Scientist: The starting design is an antibody Fv against a Bacteroidota 3-hydroxyacyl-ACP dehydratase.

Target: MTNAQPYIPQQPPFVMVDYLLECSEHSAVTQFSIRPENIFVQNGQLAEPGLIENIAQTAAAQAGFISHKAGLPPPVGFIASIDNLEIFALPAVEKTLTSTVEVTNRVFNVAIISGKVACGGQMLARCEMKIFLQPGE

Starting design: VH: QVQLVESGGGLVKPGGSLRLSCAASGFSLKFYLVSWVRQAPGKGLEWVGRIQSKAYGGTTDYAAPVKGRFTFSRDDSKNTLYLQMSSLKTEDTALYYCTTDLTLPSYGILSIGYWGQGTLVTVSS VL: DIQMTQSPSSLSASVGDRVTITCRASQSINIFLNWYQQKPGKAPKFLIYAGDVLEGGVPSRFRGSGSGTDFTLTISSLQPEDFATYYCQQLGGTPWTFGQGTKVEIK

Predicted starting complex, target first:
């Protein structure tokens, strides 16, 4: 269980991942506990943008961790697109999310990822993302 | 189910003032950046400016032709954004649209934003 | 400000034709370019974001490509409902300027 924050460019209060549980060149798993003061909390629940951002930061953490192990600075990433987004439920504050991303393809400096978020074994959201990655300095 | 509805347009004389509203339904405006885009009759689209969500500081940016004359504000509790126009000129005559983008900390502005139908502002003596 | 030069300004085409519209930015905008379709009397319809990603419900005959300064919208086989004005918009830096538009008309 590794603190994910060093591998993502976001800083508090915009951090949406806590721990990097698993990471390979093609996938990552993260953990995130929903705090009441989180910027995406409304009416005691994490709103849809928070689930989307949690997936995006899981992808960023994967790329950052891999770059770090290669002795390279973390890449700068942008969400280029979100496709096939499905939101099944919104989680309450104090719940812990487990999120998984898989890199399904790379075309030049665009990574295509499949992402999902679960809580207590229940799937909350899934989507596909194109993430534009620029080499870090 | 998701809608943006602009209102408050009308006929006003040069130098006058007008307040436009952009009301959202079916989603919470709180998390969205809102832009205004205008289109003069028979012309192309022109970006007027934007107001960021309060989570990202609520900052505003305006296009040069309107800077100092137009002011954006938002009332997230009413799910409504406002455009206050003053010192109006004939060249401000246009159909005014509001549109939303989803702002995410990952440096991605996702242009899956919603568009309204527009409200017409006519500035004429 | 980043200027967007869209070409051609208008074109005439027949149903079934392949249509290509270009946008050039005065400086790099990375991938941050949107394409819109607008029919007379209607609000603009969002077609493509991030240069090449189709909005849901947009027919696959529409394709975007490009990065940096040069971007292209292609319609592979023009249909009657595709006769409209097309705009690009850059989101690489404020002001988020639009191209001048390309009117696609029936030949």
């Amino acid at each position: 269980m590794t603190n994910a924050q060093p591998y993502i460019p976001q800083q508090p209060p915009f951090v949406m991942v806590d721990y990097l549980l698993e990471c390979s060149e093609h996938s990552a798993v993260t953990q995130f506990s929903i705090r009441p003061e989180n910027i995406f909390v409304q009416n005691g629940q994490l709103a849809e943008p928070g689930l989307i951002e949690n997936i995006a930061q899981t992808a960023a953490a994967q790329a950052g961790f891999i770059s770090h192990k290669a002795g390279l600075p973390p890449p700068v990433g942008f969400i280029a697109s979100i496709d096939n987004l499905e939101i099944f439920a919104l989680p309450a504050v104090e719940k812990t999310l487990t999120s998984t991303v898989e890199v399904t393809n790379r075309v030049f400096n665009v990574a295509i990822i499949s992402g999902k978020v679960a809580c207590g074994g229940q799937m909350l959201a899934r989507c596909e993302m194109k993430i534009f990655l620029q080499p870090g300095e | 189910q998701v809608q943006l509805v602009e209102s408050g347009g009308g006929l006003v004389k040069p130098g006058g003032s007008l307040r436009l509203s952009c009301a959202a339904s079916g989603f919470s405006l709180k998390f969205y950046l809102v832009s205004w885009v205008r289109q003069a009759p028979g012309k192309g689209l022109e970006w007027v400016g934007r107001i960021q969500s309060k989570a990202y500081g609520g900052t505003t940016d305006y296009a040069a032709p309107v800077k100092g004359r137009f002011t954006f504000s938002r009332d997230d509790s009413k799910n409504t954004l406002y455009l206050q126009m003053s010192s109006l000129k004939t060249e401000d005559t246009a159909l005014y649209y509001c549109t939303t983008d989803l702002t995410l900390p990952s440096y991605g502005i996702l242009s899956i934003g919603y568009w309204g139908q527009g409200t017409l502002v006519t500035v004429s003596s | 400000d980043i200027q967007m030069t869209q070409s051609p300004s208008s074109l005439s085409a027949s149903v079934g034709d392949r249509v290509t519209i270009t946008c050039r930015a005065s400086q790099s905008i990375n991938i941050f370019l949107n394409w819109y379709q607008q029919k007379p009397g209607k609000a603009p319809k969002f077609l493509i974001y991030a240069g090449d990603v189709l909005e849901g419900g947009v027919p696959s005959r529409f394709r975007g490509s490009g990065s940096g300064t040069d971007f292209t919208l292609t319609i592979s086989s023009l249909q009657p409902e595709d006769f409209a004005t097309y705009y690009c918009q850059q989101l690489g830096g404020t002001p988020w300027t639009f191209g001048q538009g390309t009117k696609v008309e029936i030949k």

With each chain numbered sequentially, not by an antibody scheme, how does it sit?

Colleague: All structures and binding outcomes here are computed predictions, not measurements. Heavy-chain Phe31 rests against target Phe40, Gln42, Ala47 and Pro49. In CDR-H3, heavy-chain Pro105 meets target Phe14, Phe40 and Glu53, and its neighbour Ser106 hydrogen-bonds to that glutamate. The light chain lies along the target strand from Phe78 to Ile82 and reaches target Phe132.

Scientist: What happens with heavy-chain F31L and light-chain N30K?

Colleague: The mutant ranks worse, so the starting design stays. The substitutions remove the CDR-H1 ring beside target Phe40 and the CDR-L1 asparagine against target Phe132. Leucine may fill the ring's space poorly, but the mutant cannot be placed reliably enough to tell.

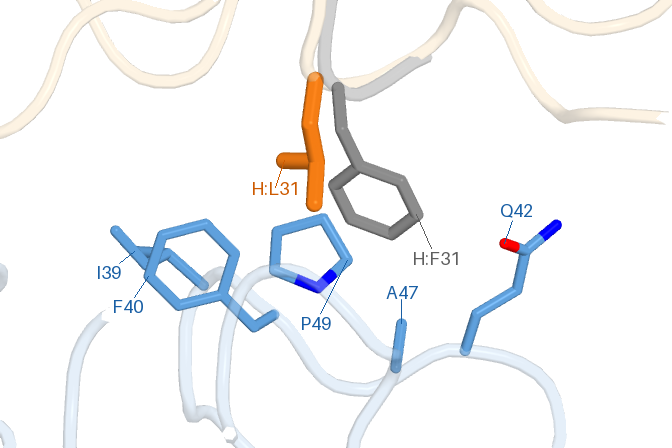
Heavy-chain F31L, overlaid on the earlier pose near target Phe40 and Pro49, with the old side chain gray, the new orange and target residues blue. Here and below, any dashes link polar atoms that lie close in one sampled model; a bond that most other predictions lack is treated as absent in the text.

Scientist: And light-chain Y49W with A50F?

Colleague: Predicted binding is essentially unchanged, and neither is kept. At light-chain framework position 49, tryptophan still covers target Ala80 and Ser81, while the hydrogen bond moves from the backbone of target Ile82 to that of Ala80. In CDR-L2, phenylalanine touches target Ala80 as alanine does, suggesting the bulk adds little.

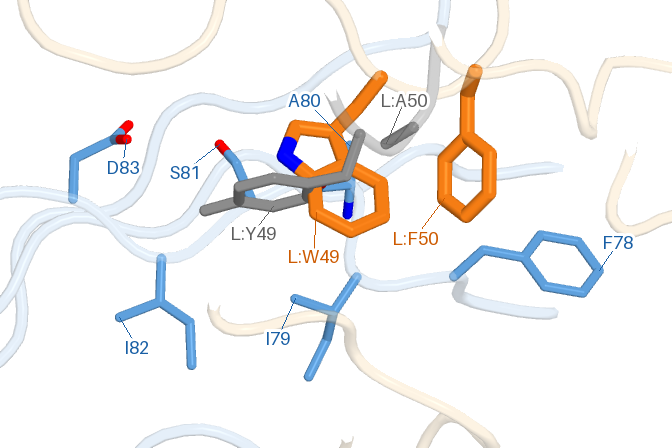
Light-chain Y49W and A50F beside target Phe78 through Asp83.

Scientist: What about heavy-chain S111N and light-chain V53D?

Colleague: This mutant is predicted to bind more tightly and becomes the current lead. Neither serine nor asparagine at the CDR-H3 site holds a steady contact in this model, and the CDR-L2 aspartate gives up valine's packing against target Ser81. These contacts don't explain the gain.

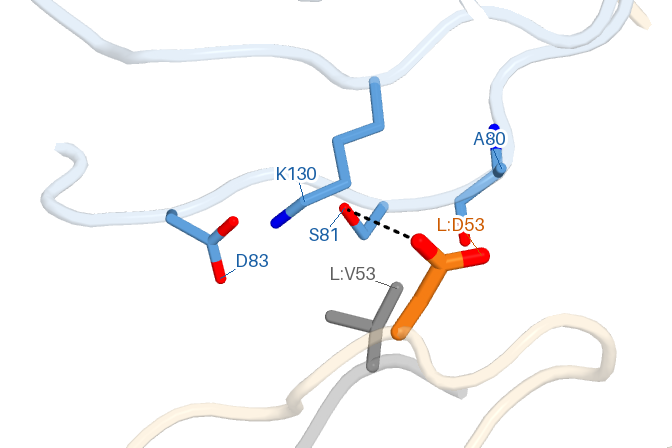
Light-chain V53D near target Ser81, Asp83 and Lys130.

Scientist: How do heavy-chain Y107G and G108S fare?

Colleague: Their predicted effect is positive, and both carry forward. In the preceding lead, the CDR-H3 tyrosine bonds to the backbone of target Ala56 and lies against Gly77 through Ile79. Glycine abandons those contacts, while the new serine hydrogen-bonds to the backbone of target Ile79. The loop may settle more comfortably, although it also loses backbone bonds to target Gln10 and Glu53.

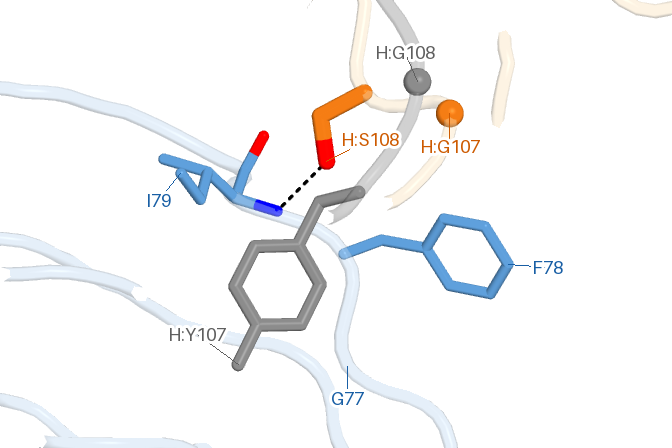
Heavy-chain Y107G and G108S near target Gly77 through Ile79, with the old binder overlaid on the new pose.

Scientist: Suppose we add heavy-chain K30R, S53N and L110T, plus light-chain N30Y?

Colleague: That ranks better and takes the lead. In CDR-H1, arginine hydrogen-bonds to target Gln42 and the Val41 backbone, which lysine only grazes. The light-chain tyrosine meets target Phe132, and heavy-chain Leu104 gains hydrophobic packing with target Phe40, Pro49 and Ile52. Together these may outweigh losing heavy-chain Leu110's contacts with target Ile79 and Ile82, and heavy-chain Ser108's hydrogen bond. Heavy-chain position 53 makes no lasting contact either way.

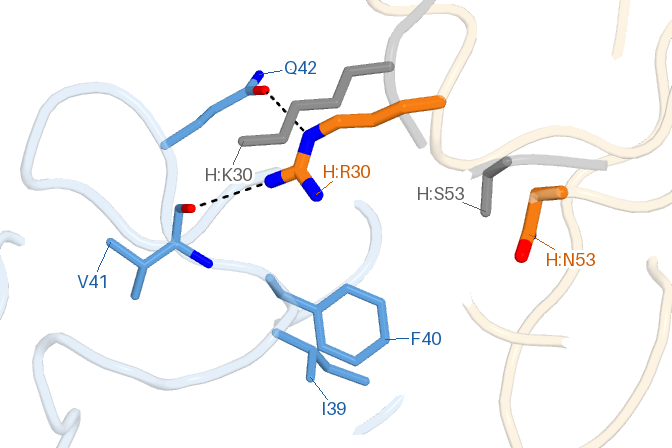
Heavy-chain K30R and S53N with target Ile39 through Gln42.

Scientist: What of heavy-chain L104P and S108G with light-chain Y30R?

Colleague: They are predicted to destabilize the complex greatly, so the current lead stands. They remove the leucine on target Phe40, Pro49 and Ile52, a serine brushing target Ile79, and the tyrosine on target Phe132. Proline could also distort CDR-H3, but the new pose is too uncertain to interpret.

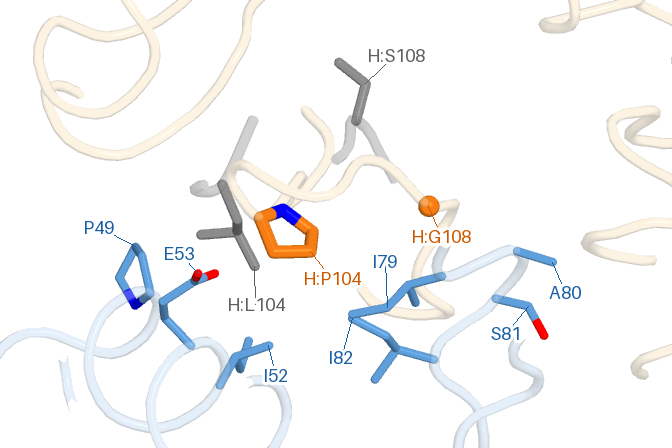
Heavy-chain L104P and S108G near target Pro49, Ile52 and Ile79.

Scientist: And heavy-chain P105Y and I109F with light-chain D53A?

Colleague: The mutant ranks far worse and is dropped. Tyrosine keeps proline's contact with target Phe14 but loses Phe40, and phenylalanine only skims the strand where isoleucine meets target Ile79 and Ile82. In the current lead, light-chain Asp53 hydrogen-bonds to target Ser81 and forms a salt bridge with target Lys130; alanine can do neither.

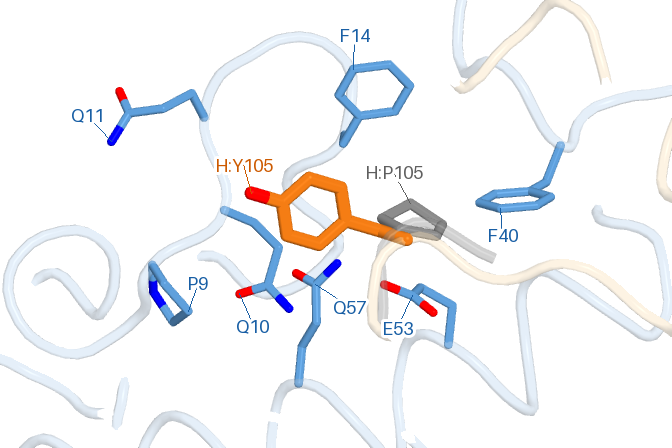
Heavy-chain P105Y among target Gln10, Phe14, Phe40 and Glu53.

Scientist: What do heavy-chain A55L and T103S do?

Colleague: They are predicted to stabilize the complex, and both stay. The CDR-H2 leucine brushes target Phe14, as alanine does, and also Ile39. Heavy-chain position 103 has no steady contact before or after. Heavy-chain Thr110 gains target Ile82, but other contacts disappear, leaving the cause unclear.

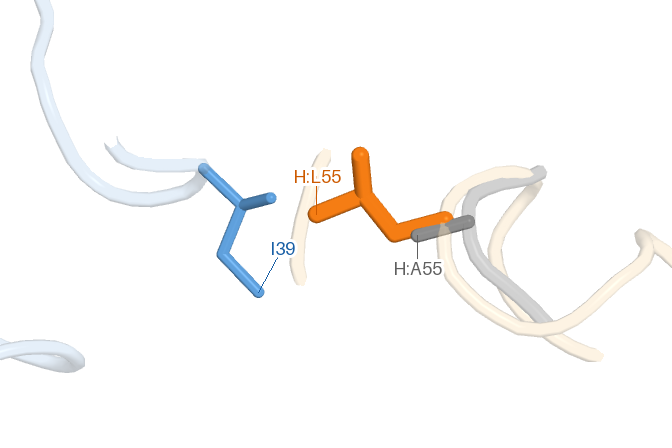
Heavy-chain A55L beside target Ile39.

Scientist: How about heavy-chain D101Y, S108F and G113A?

Colleague: Tighter binding is predicted, making this the current lead. None of these CDR-H3 positions steadily touches the target, before or after. The benefit may be indirect, through loop shape: heavy-chain Asn111 gains packing against target Ser81 and Ile82, and light-chain Phe32 shifts from target Ala80 to Phe78.

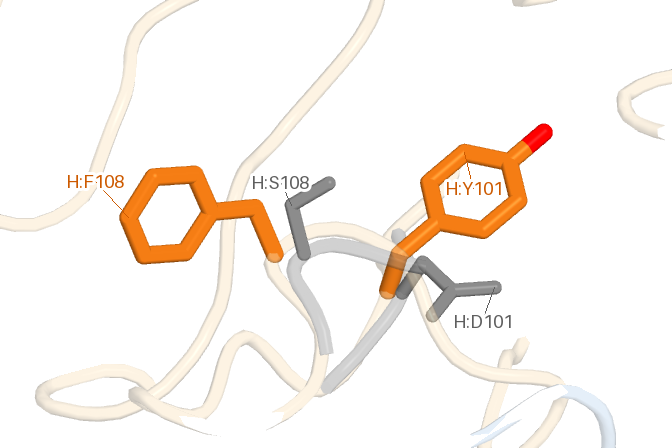
Heavy-chain D101Y and S108F, with no target residue close enough to draw.

Scientist: Take heavy-chain F31M, L102G and N111D, with light-chain D52N.

Colleague: The predicted effect is strongly negative, and none is kept. Heavy-chain Phe31 and Leu102 both cover target Pro49 in the lead, heavy-chain Asn111 bonds to the backbone of target Ile82, and light-chain Asp52 grazes target Lys130. No dependable pose emerges, but lost hydrophobic cover is a plausible cause, as is aspartate's lack of a side-chain hydrogen-bond donor.

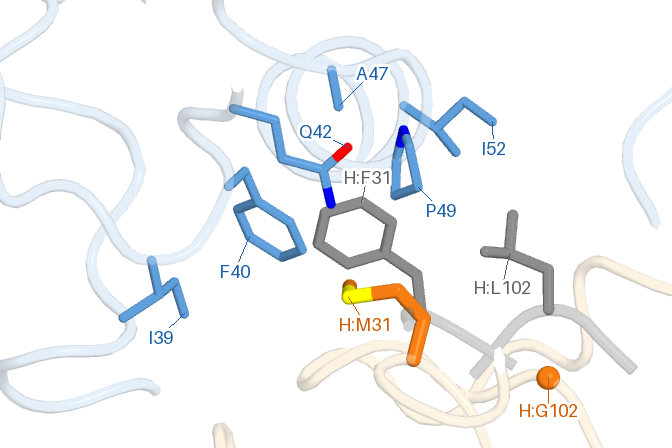
Heavy-chain F31M and L102G near target Phe40, Ala47 and Pro49.

Scientist: What about heavy-chain P105R with light-chain I31F and D53N?

Colleague: This mutant is predicted to bind much more weakly, leaving the lead unchanged. Arginine trades proline's packing against target Phe14 and Phe40 for Ile79, and heavy-chain Ser106 loses its bonds to target Gln10 and Glu53. Asparagine hydrogen-bonds to target Lys130 but forfeits the salt bridge. Phenylalanine adds contacts with target Phe78 and Phe132, apparently without compensating.

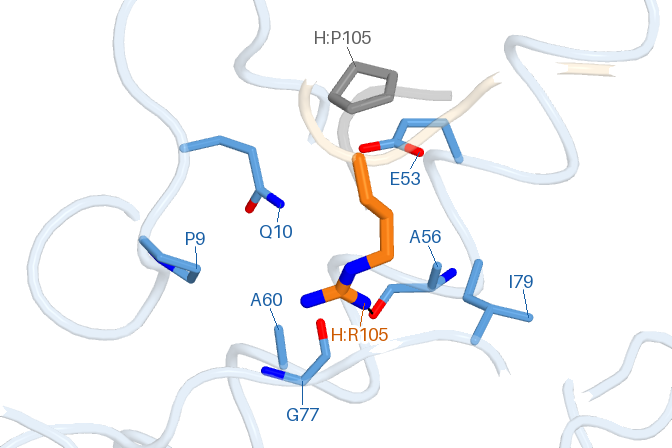
Heavy-chain P105R near target Gln10, Glu53 and Ile79.

Scientist: And heavy-chain Y56G with N111G?

Colleague: It ranks worse and is set aside. The CDR-H2 tyrosine's contact with target Phe14 disappears, as does the asparagine's hold on target Ser81 and Ile82. Glycine has no side chain to replace either, and new packing by nearby binder residues seems insufficient.

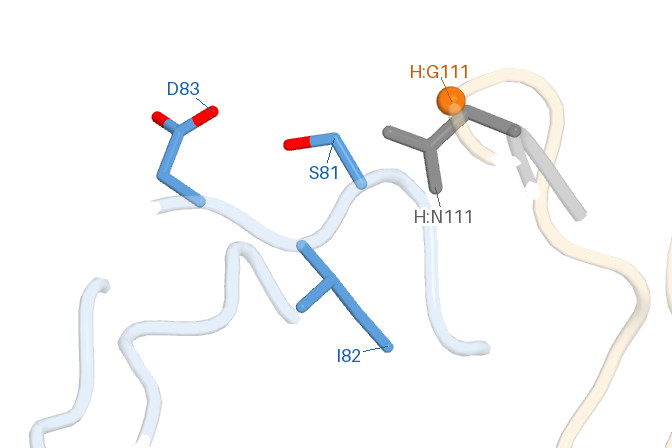
Heavy-chain N111G beside target Ser81, Ile82 and Asp83.

Scientist: What follows from heavy-chain L102F, P105R, S106D and N111Q?

Colleague: Marked destabilization is predicted, so the current lead holds. The serine bonds to target Gln10, Glu53 and the Ile79 backbone; aspartate loses all of that, perhaps repelled by the glutamate. Arginine retains only target Phe14, and glutamine scarcely reaches target Ile82. Phenylalanine keeps target Pro49 and adds Ile52, but heavy-chain Leu104 loses both.

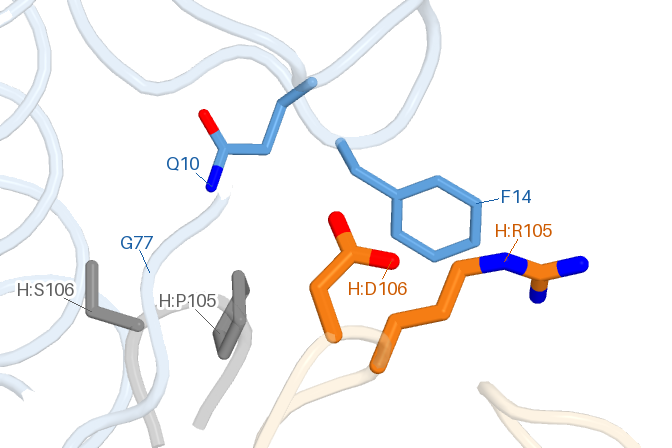
Heavy-chain S106D and P105R near target Gln10, Phe14 and Gly77, with the old binder overlaid on the new pose.

Scientist: And heavy-chain S106T with N111L?

Colleague: That mutant ranks far worse and is not kept. Threonine preserves the bonds to target Glu53 but loses those to Gln10 and the Ile79 backbone, possibly because its extra methyl crowds the site. Leucine touches target Ile79 and Ile82 but cannot make asparagine's hydrogen bond. Either substitution could be responsible.

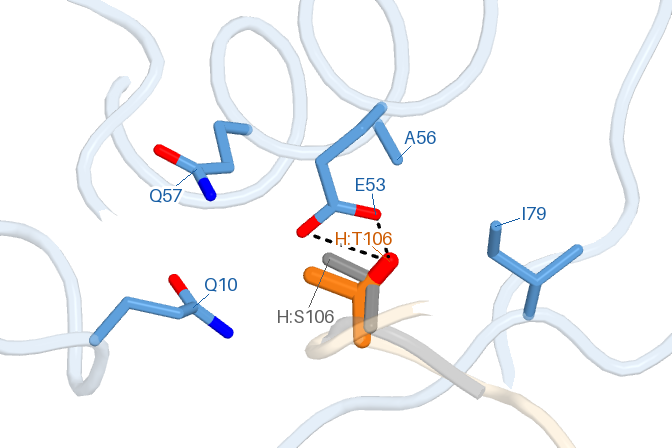
Heavy-chain S106T among target Gln10, Glu53, Ala56 and Ile79.

Scientist: Which design is best overall?

Colleague: The lead that adds heavy-chain D101Y, S108F and G113A, which ranks far better than the start and has a confidently predicted interface. Altogether it carries heavy-chain K30R, S53N, A55L, D101Y, T103S, Y107G, G108F, L110T, S111N and G113A, with light-chain N30Y and V53D.

Final design: VH: QVQLVESGGGLVKPGGSLRLSCAASGFSLRFYLVSWVRQAPGKGLEWVGRIQNKLYGGTTDYAAPVKGRFTFSRDDSKNTLYLQMSSLKTEDTALYYCTTYLSLPSGFITNIAYWGQGTLVTVSS VL: DIQMTQSPSSLSASVGDRVTITCRASQSIYIFLNWYQQKPGKAPKFLIYAGDDLEGGVPSRFRGSGSGTDFTLTISSLQPEDFATYYCQQLGGTPWTFGQGTKVEIK

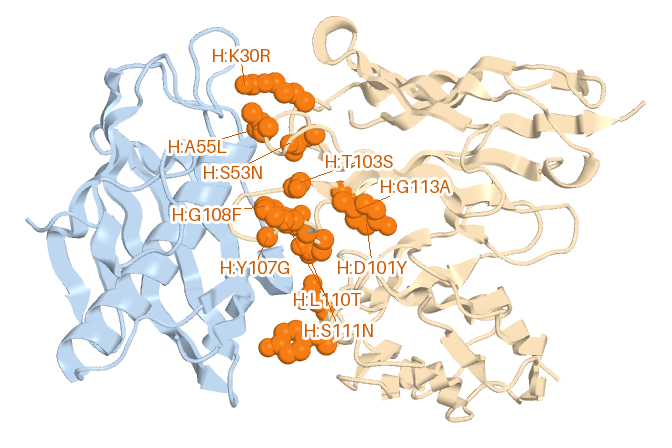
The final complex, with the target pale blue, the binder pale orange and side chains that differ from the start as orange spheres.

Scientist: So what does this target want from a binder?

Colleague: The predictions favor hydrophobic cover over target Phe14, Phe40, Pro49 and Ile52, supplied by heavy-chain aromatics at 31 and 56, leucines at 102 and 104, and proline at 105. They also favor well-fitted polar groups: a small heavy-chain Ser106 between target Gln10, Glu53 and Ile79, heavy-chain Asn111 at the backbone of target Ile82, and an acidic light-chain Asp53 facing target Lys130. Light-chain Phe32 adds aromatic packing against target Phe78.

Because the substitutions come in groups, each position's importance is an inference. With that caution, the predictions argue against stripping the hydrophobic cover, putting tyrosine or arginine at heavy-chain 105, enlarging or charging heavy-chain Ser106, replacing heavy-chain Asn111, or neutralizing light-chain Asp53.